Tuning a nanobody against a bacterial acyl carrier protein

The starting design was a nanobody of 113 residues, and it did not settle into any reliable position on its target, a bacterial acyl carrier protein. Every structure and binding effect described here was computed, and none was measured.

Target sequence: MPTEDKLKKIFAEALGIPHGIVDDNLKYAELAEWDSVAHMTLIAAIEEAFDIMMDAEDVIEMSSFVRAKQIVAKYHQ

Starting nanobody: QVQLQESGGGLVQAGGSLRLSCAASGNTSALALAGWYRQAPGKEREFVAAILFNDRTNYADSVKGRFTISRDNAKNTVYLQMNSLKPEDTAVYYCASRPLAYWGQGTQVTVSS

This is the structural model for those sequences.
Amino acid sequence: MPTEDKLKKIFAEALGIPHGIVDDNLKYAELAEWDSVAHMTLIAAIEEAFDIMMDAEDVIEMSSFVRAKQIVAKYHQ
Amino acid sequence: QVQLQESGGGLVQAGGSLRLSCAASGNTSALALAGWYRQAPGKEREFVAAILFNDRTNYADSVKGRFTISRDNAKNTVYLQMNSLKPEDTAVYYCASRPLAYWGQGTQVTVSS
Repeated sequence: MPTEDKLKKIFAEALGIPHGIVDDNLKYAELAEWDSVAHMTLIAAIEEAFDIMMDAEDVIEMSSFVRAKQIVAKYHQ
Repeated sequence: QVQLQESGGGLVQAGGSLRLSCAASGNTSALALAGWYRQAPGKEREFVAAILFNDRTNYADSVKGRFTISRDNAKNTVYLQMNSLKPEDTAVYYCASRPLAYWGQGTQVTVSS
């Protein structure tokens, strides 16, 4: 499964939103479903799915789907 | 809504110590994901330290071993203990919360030689 599609599914499930609205325009500050509890769920799901442990800086800076793709790419290369 | 208030800055001689505090009001979970950043005049804001809900921490290389981030959930406060301060640590220090949506107003730290 391509990394972007895998990440989209994780976002949709963790945030409780339709898969189709997970795109490059999805931002923490603009989505009510993306609150602090959902963010913690999202981080745990990403770390499990990609078998990674993200630095605390990366977790706190993951404020959009675009940023999430960039951050996860750091750990796959 | 979340409001962040930094305190504890000031003037200190090189080699000295300061402890910065960041108190959150409003949402009591606001500091579950918190960080400290700093900005010297004419320079870009840079990462200093972060702490997560499960107490995972990380630090910028320039402060490792000298600075310690910690959290007191009962007081809804995050701290930055700064030891062995150097003139290059001089900056305005900002508290920020998850995911960089809320920032405090900053507290000045000045380290004299």

Residues are numbered sequentially along each chain, without an antibody numbering scheme. Replacements always refer to the nanobody, whose binding loops are CDR1, CDR2 and CDR3. Each candidate was compared with the parent sequence, meaning the best design up to that point.

The predicted effect of A34G + A96N on binding was detrimental. The pair removed a methyl group in CDR1 and added a polar amide at the base of CDR3. Neither the parent sequence nor the candidate docked convincingly, so no contact could explain the decline.

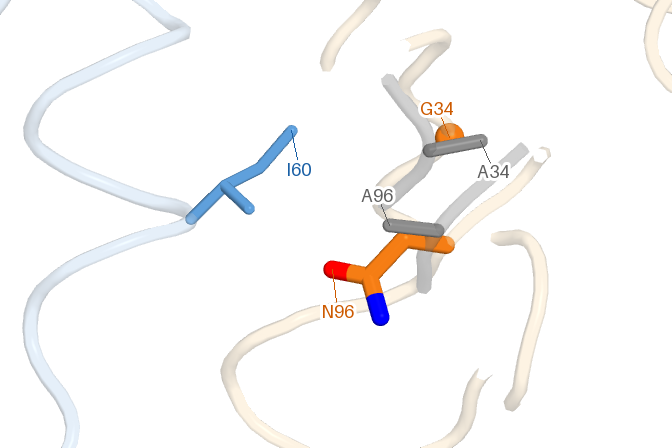
A34G + A96N near target Ile60, with old side chains in gray, new ones in orange and target residues in blue. Only one of the repeated predictions is pictured each time, with dashes for its possible hydrogen bonds; the discussion ignores those that don't recur across predictions.

The N58S + P99L variant was expected to keep roughly the affinity of the parent sequence. It shortened a polar side chain in CDR2 and exchanged a rigid CDR3 proline for a more flexible leucine. Its placement remained uncertain, and the starting design stayed the parent sequence.

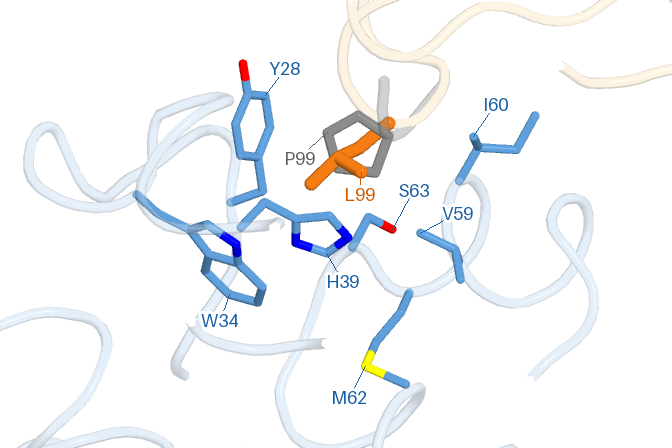
P99L with target Tyr28, Trp34, His39, Val59, Ile60, Met62 and Ser63.

When it came to G35E + L52P, modelled binding got worse. A charged side chain in place of a CDR1 glycine and a backbone-restricting proline in CDR2 could each have strained the nanobody, but without a reliable pose this was only a guess.

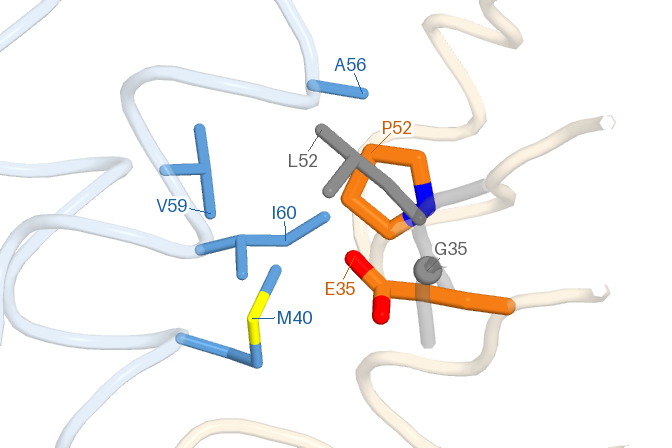
G35E + L52P with target Met40, Ala56, Val59 and Ile60.

For N58K + P99Y, the prediction was weaker binding. This candidate put a long, positively charged side chain in CDR2 and an aromatic ring in CDR3. The target is rich in acidic residues, yet the added charge brought no well-defined complex.

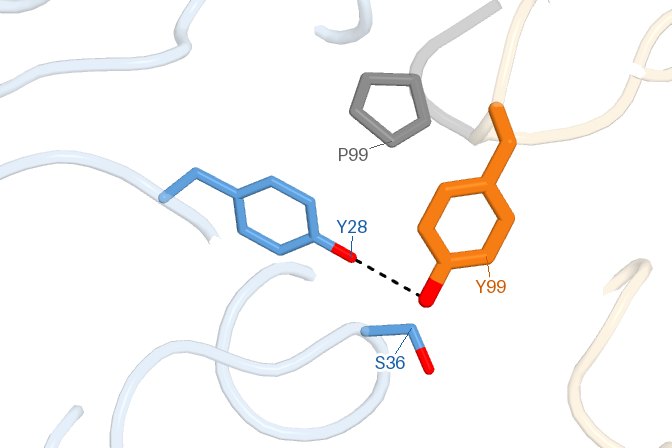
P99Y with target Tyr28 and Ser36, the earlier nanobody superimposed on the candidate's pose.

The computed effect of F53H + S97R was unfavorable. The CDR2 ring became more polar, and a small CDR3 serine became a bulky, charged arginine. With the docking still unresolved, neither change could be singled out.

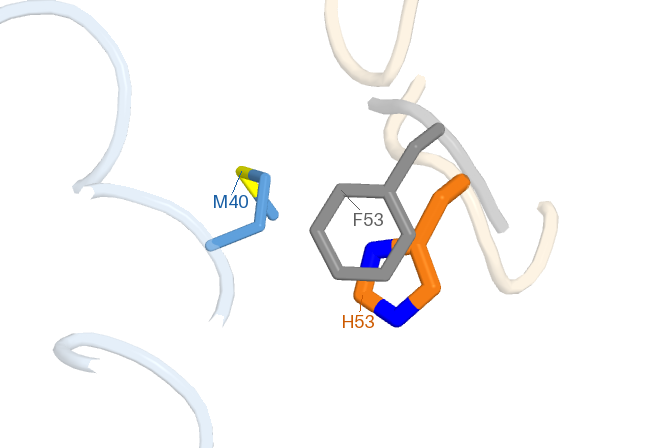
F53H with target Met40.

The L52F + L100I variant was predicted to lose affinity. Both positions stayed hydrophobic, with a larger ring in CDR2 and a differently branched chain in CDR3. No dependable interface emerged to show why that mattered.

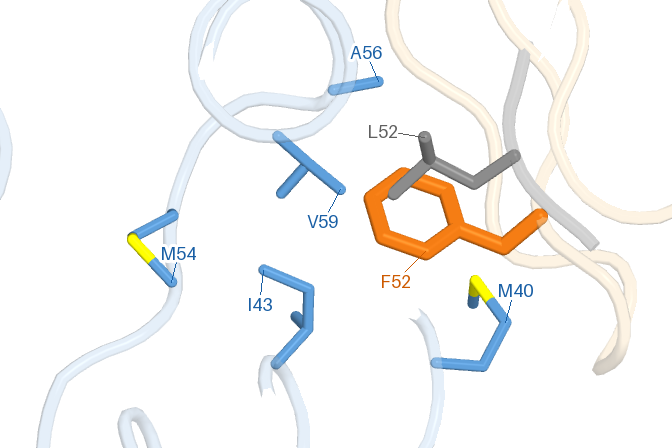
L52F with target Met40, Ile43, Met54, Ala56 and Val59.

With G35D + L100Y, predicted binding declined. Like the earlier glutamate, the aspartate placed a negative charge at CDR1 position 35, this time alongside a tyrosine in CDR3. Position 35 may dislike charge, though both candidates carried another replacement and lacked a trustworthy pose.

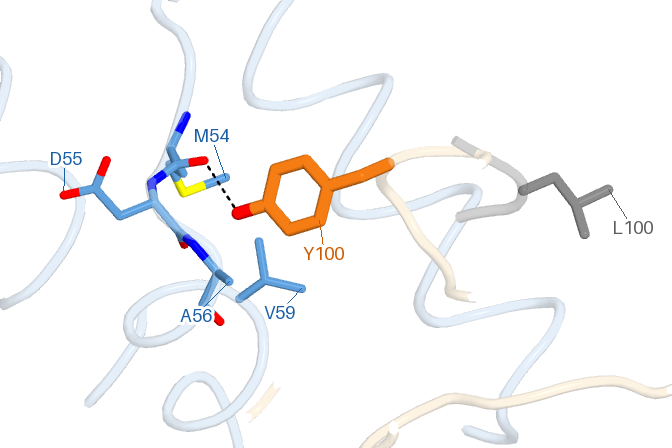
L100Y with target Met54, Asp55, Ala56 and Val59, the earlier nanobody overlaid on the candidate's pose.

For P99L alone, the computed verdict was weaker binding. The same CDR3 replacement had been about neutral when paired with N58S, and there were no reliable contacts to account for the difference. The starting design remained the parent sequence.

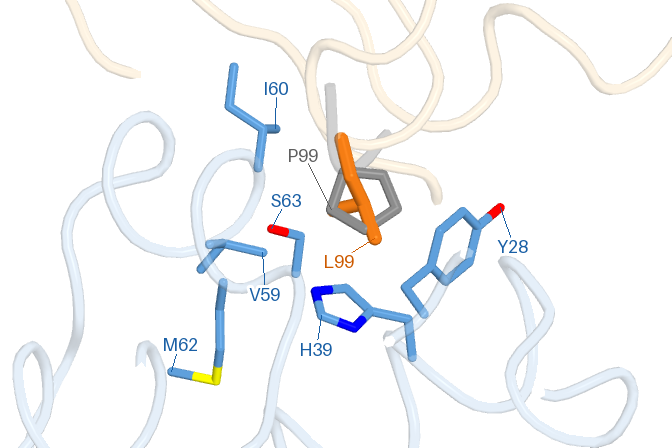
P99L with target Tyr28, His39, Val59, Ile60, Met62 and Ser63.

The predicted effect of L52I + R98M on binding was strongly favorable, and the nanobody now took up a defined position. In CDR2, its Ile52 rested against Ala56 and Val59 of the target, small hydrophobic residues on a helix. In CDR3, its Met98 lay against target Tyr28 and Ser36. Methionine keeps much of arginine's reach without the charge, which plausibly suited the aromatic surface of Tyr28. The replacements arrived together, so neither could take the credit alone. Both were carried forward in the new parent sequence.

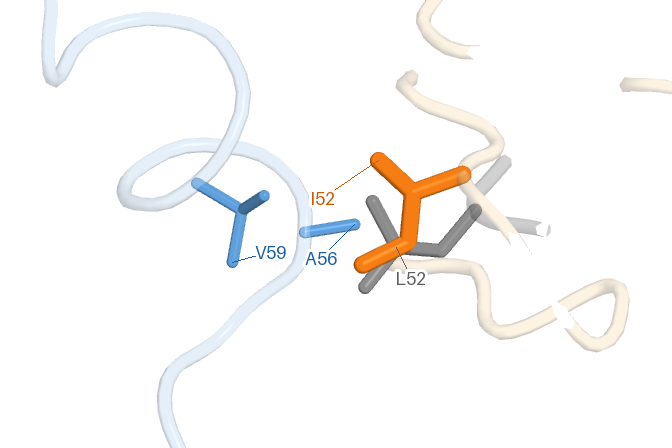
L52I with target Ala56 and Val59.

The I52L + F53E variant was expected to lose affinity. The restored leucine touched the same target residues as the isoleucine, Ala56 and Val59. Next door in CDR2, Phe53 had covered target Met40 and Ile43, whereas the glutamate only grazed Met40. Nanobody Leu33 gained contact with target Met40, and nanobody Tyr37 with target Glu61, without rescuing the result. A carboxylate beside a hydrophobic patch was the likelier cause, though it was not tested separately.

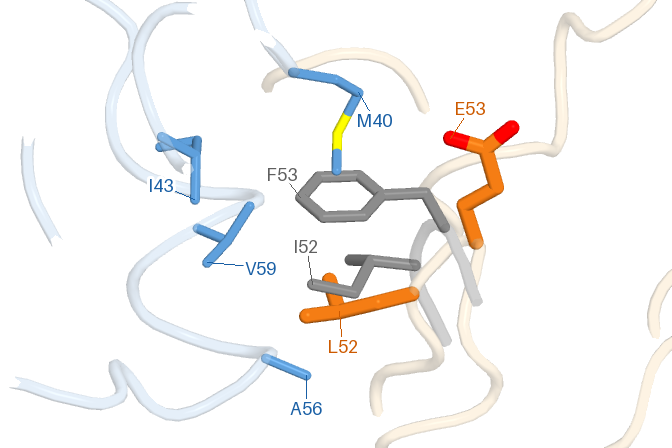
I52L + F53E with target Met40, Ile43, Ala56 and Val59.

When it came to F53P, modelled binding stayed about where it was. The smaller proline kept the contact with target Met40 and gave up Ile43. Elsewhere, nanobody Leu33 met target Met40, while nanobody Tyr37 and Ala50 met target Ile60, perhaps making up the difference. Position 53 apparently did not need an aromatic ring. The parent sequence was kept.

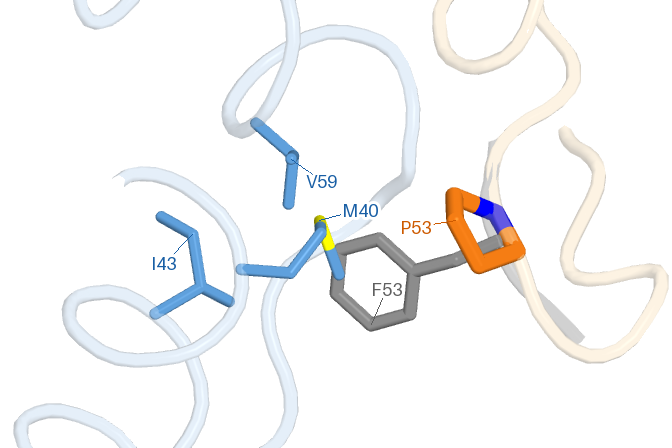
F53P with target Met40, Ile43 and Val59.

For G35L + P99K, the prediction was far weaker binding, and the defined pose disappeared. In the parent sequence, Gly35 had only brushed target Ile60, while Pro99 sat against target Tyr28, His39 and Ser63. A leucine might have crowded the space near Ile60, and a lysine might have forced a charge into a partly buried site. Either could have disrupted the fit.

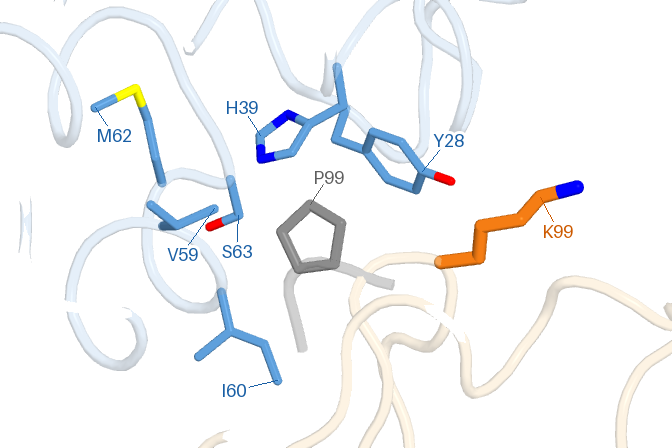
P99K with target Tyr28, His39, Val59, Ile60, Met62 and Ser63, the candidate superimposed on the parent sequence's pose.

The computed effect of S29T + L100V was detrimental. In CDR1, Ser29 had made only glancing contact with target Ser36, and the threonine formed a hydrogen bond to it. In CDR3, Leu100 had leaned on target Ile60 and Glu61, whereas the shorter valine showed only a hydrogen bond between its backbone and that of Ile60. The lost side-chain packing may have outweighed these bonds, since polar groups must give up bonds to water before they can pair with each other.

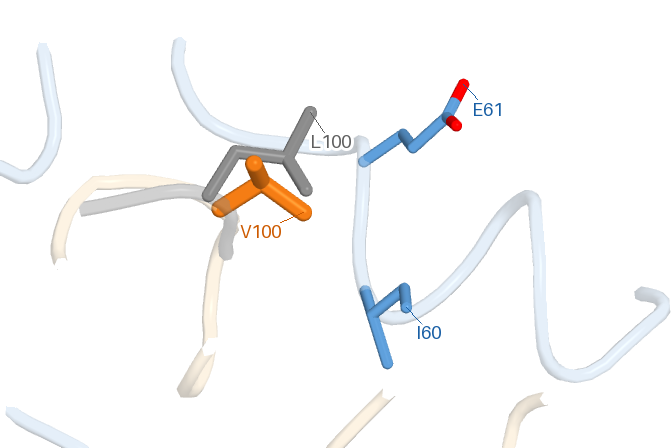
L100V with target Ile60 and Glu61.

The P99L variant, now built on L52I + R98M, was predicted to gain affinity. The leucine kept the proline's contacts with target Tyr28, His39 and Ser63 and also reached Trp34 and Ile60. Nanobody Tyr37 gained contact with target Ile60, while nanobody Met98 left target Ser36. The longer hydrophobic side chain seemed to fill this site more completely. The same replacement had lowered predicted binding in the starting design, so its value depended on the surrounding sequence, perhaps because the loop first had to be held against the target. This candidate became the parent sequence.

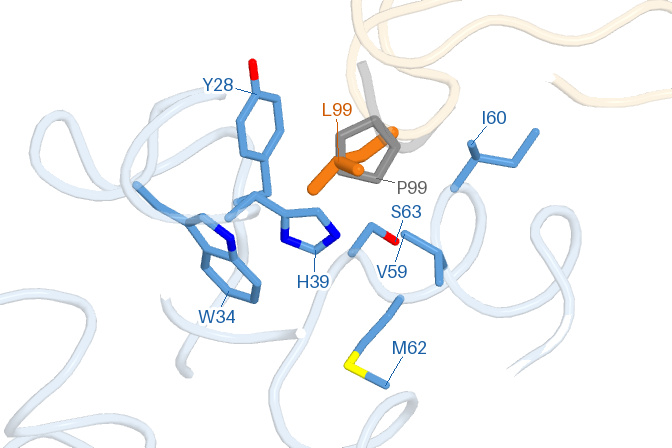
P99L with target Tyr28, Trp34, His39, Val59, Ile60, Met62 and Ser63.

With F53P + A101L, modelled binding improved. As before, the proline kept target Met40 and released Ile43. In CDR3, Ala101 had touched target Tyr28, and the larger leucine instead reached Ala29 in the same target loop. Nanobody Leu33 lost its contact with target His39, and nanobody Leu99 lost target Trp34. The earlier neutral result for F53P hinted that the leucine supplied the gain, but that test used a different parent sequence and A101L was never tried alone. Both replacements were carried forward.

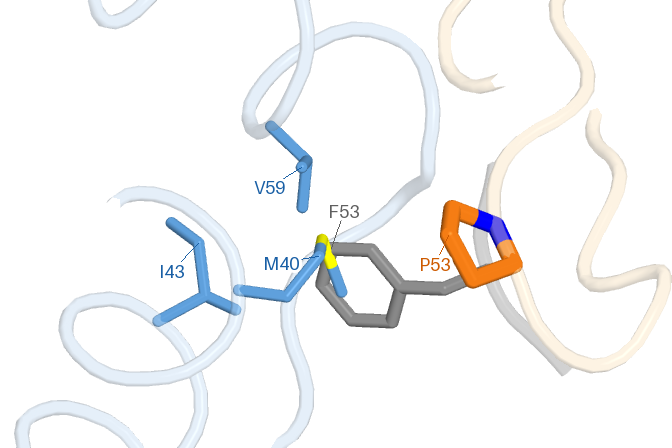
F53P with target Met40, Ile43 and Val59.

For S29N + N58S, the computed verdict was essentially unchanged binding. Neither serine nor asparagine at CDR1 position 29 held a lasting contact with the target. In CDR2, Asn58 had lain against target Asp55 and Ala56 and hydrogen-bonded to the backbone of Ala56 and Glu57. The serine retained only the packing and hydrogen bond with Ala56, and nanobody Leu100 drew away from target Glu61. These losses appeared to cost little, and the parent sequence stayed.

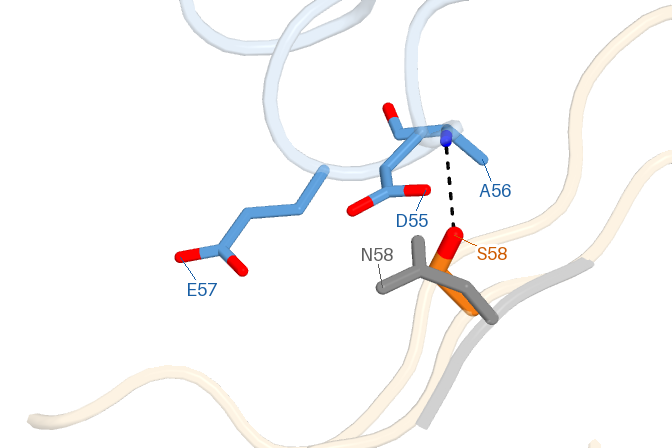
N58S with target Asp55, Ala56 and Glu57.

The predicted effect of L33V + N58M was severely detrimental, leaving no reliable pose. Leu33 in CDR1 had rested on target Ile60, which a shorter valine might not reach. Methionine at position 58 could not reproduce the asparagine's side-chain hydrogen bonds to the target backbone. Both explanations were plausible, and the pair did not distinguish between them.

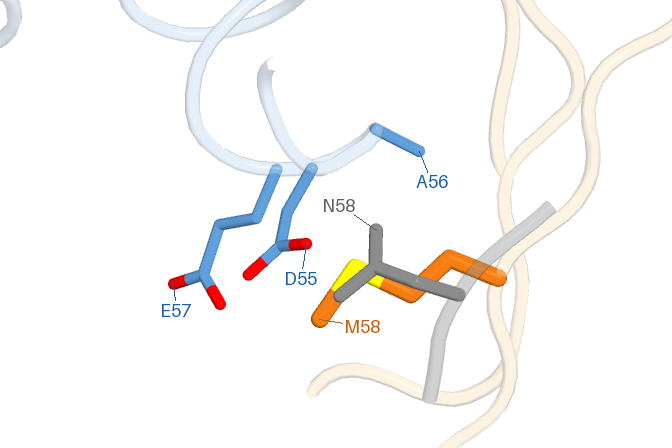
N58M with target Asp55, Ala56 and Glu57.

The N58S variant was expected to keep about the same affinity as the parent sequence. The serine again touched target Ala56 and bonded to its backbone while giving up Asp55 and Glu57, and nanobody Leu101 lost contact with target Ala29. Tested alone, the replacement suggested that a small polar side chain able to hold Ala56 was enough here. It offered no predicted advantage, so Asn58 was retained.

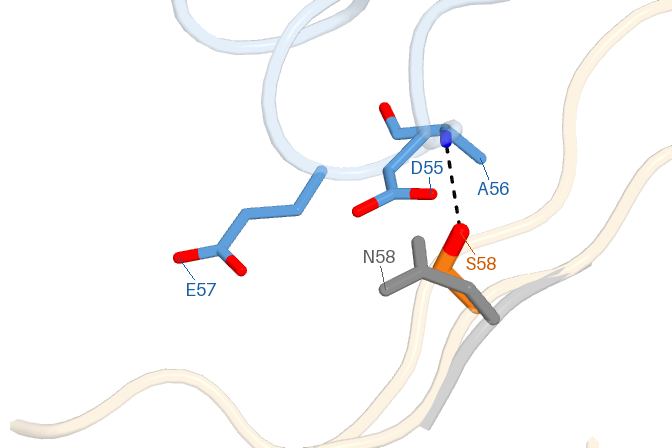
N58S with target Asp55, Ala56 and Glu57.

The best design overall carried L52I + F53P + R98M + P99L + A101L. Its predicted binding was far better than that of the starting design, although its interface was modelled with only moderate confidence.

Final nanobody: QVQLQESGGGLVQAGGSLRLSCAASGNTSALALAGWYRQAPGKEREFVAAIIPNDRTNYADSVKGRFTISRDNAKNTVYLQMNSLKPEDTAVYYCASMLLLYWGQGTQVTVSS

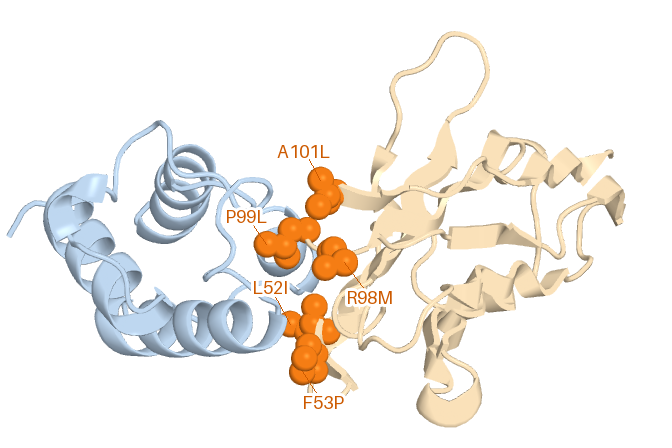
The whole final complex, with the target in pale blue, the nanobody in pale orange and side chains that differ from the start as orange spheres.

Taken together, the predictions favored a largely hydrophobic binding surface with some well-placed polar groups. Target Ile60 lay at its center, touched by nanobody Leu33, Tyr37, Ala50 and Leu99. CDR3 was best served by uncharged, hydrophobic side chains: Met98 on target Tyr28, Leu99 among target Tyr28, His39, Ile60 and Ser63, Leu100 along target Glu61, and Leu101 on target Ala29. In CDR2, the models favored an aliphatic residue at position 52 against target Ala56 and Val59, and a nonpolar one, proline or phenylalanine, at position 53 against target Met40.

At position 58, the predictions accepted asparagine or serine as a hydrogen-bonding partner for the target backbone. Nanobody Arg56 formed a salt bridge with target Glu47 and bonded to the backbone of target Met54. From the framework, Tyr37 hydrogen-bonded to target Glu61 and Phe47 lay against target Glu57. None of these last three residues was varied, so their importance remained untested.

The predictions argued against charge at nanobody positions 53 and 99, bulk or charge at 35, shortening the leucines at 33 and 100, and methionine at 58. Each of those warnings came from paired replacements, which makes them cautions rather than firm rules.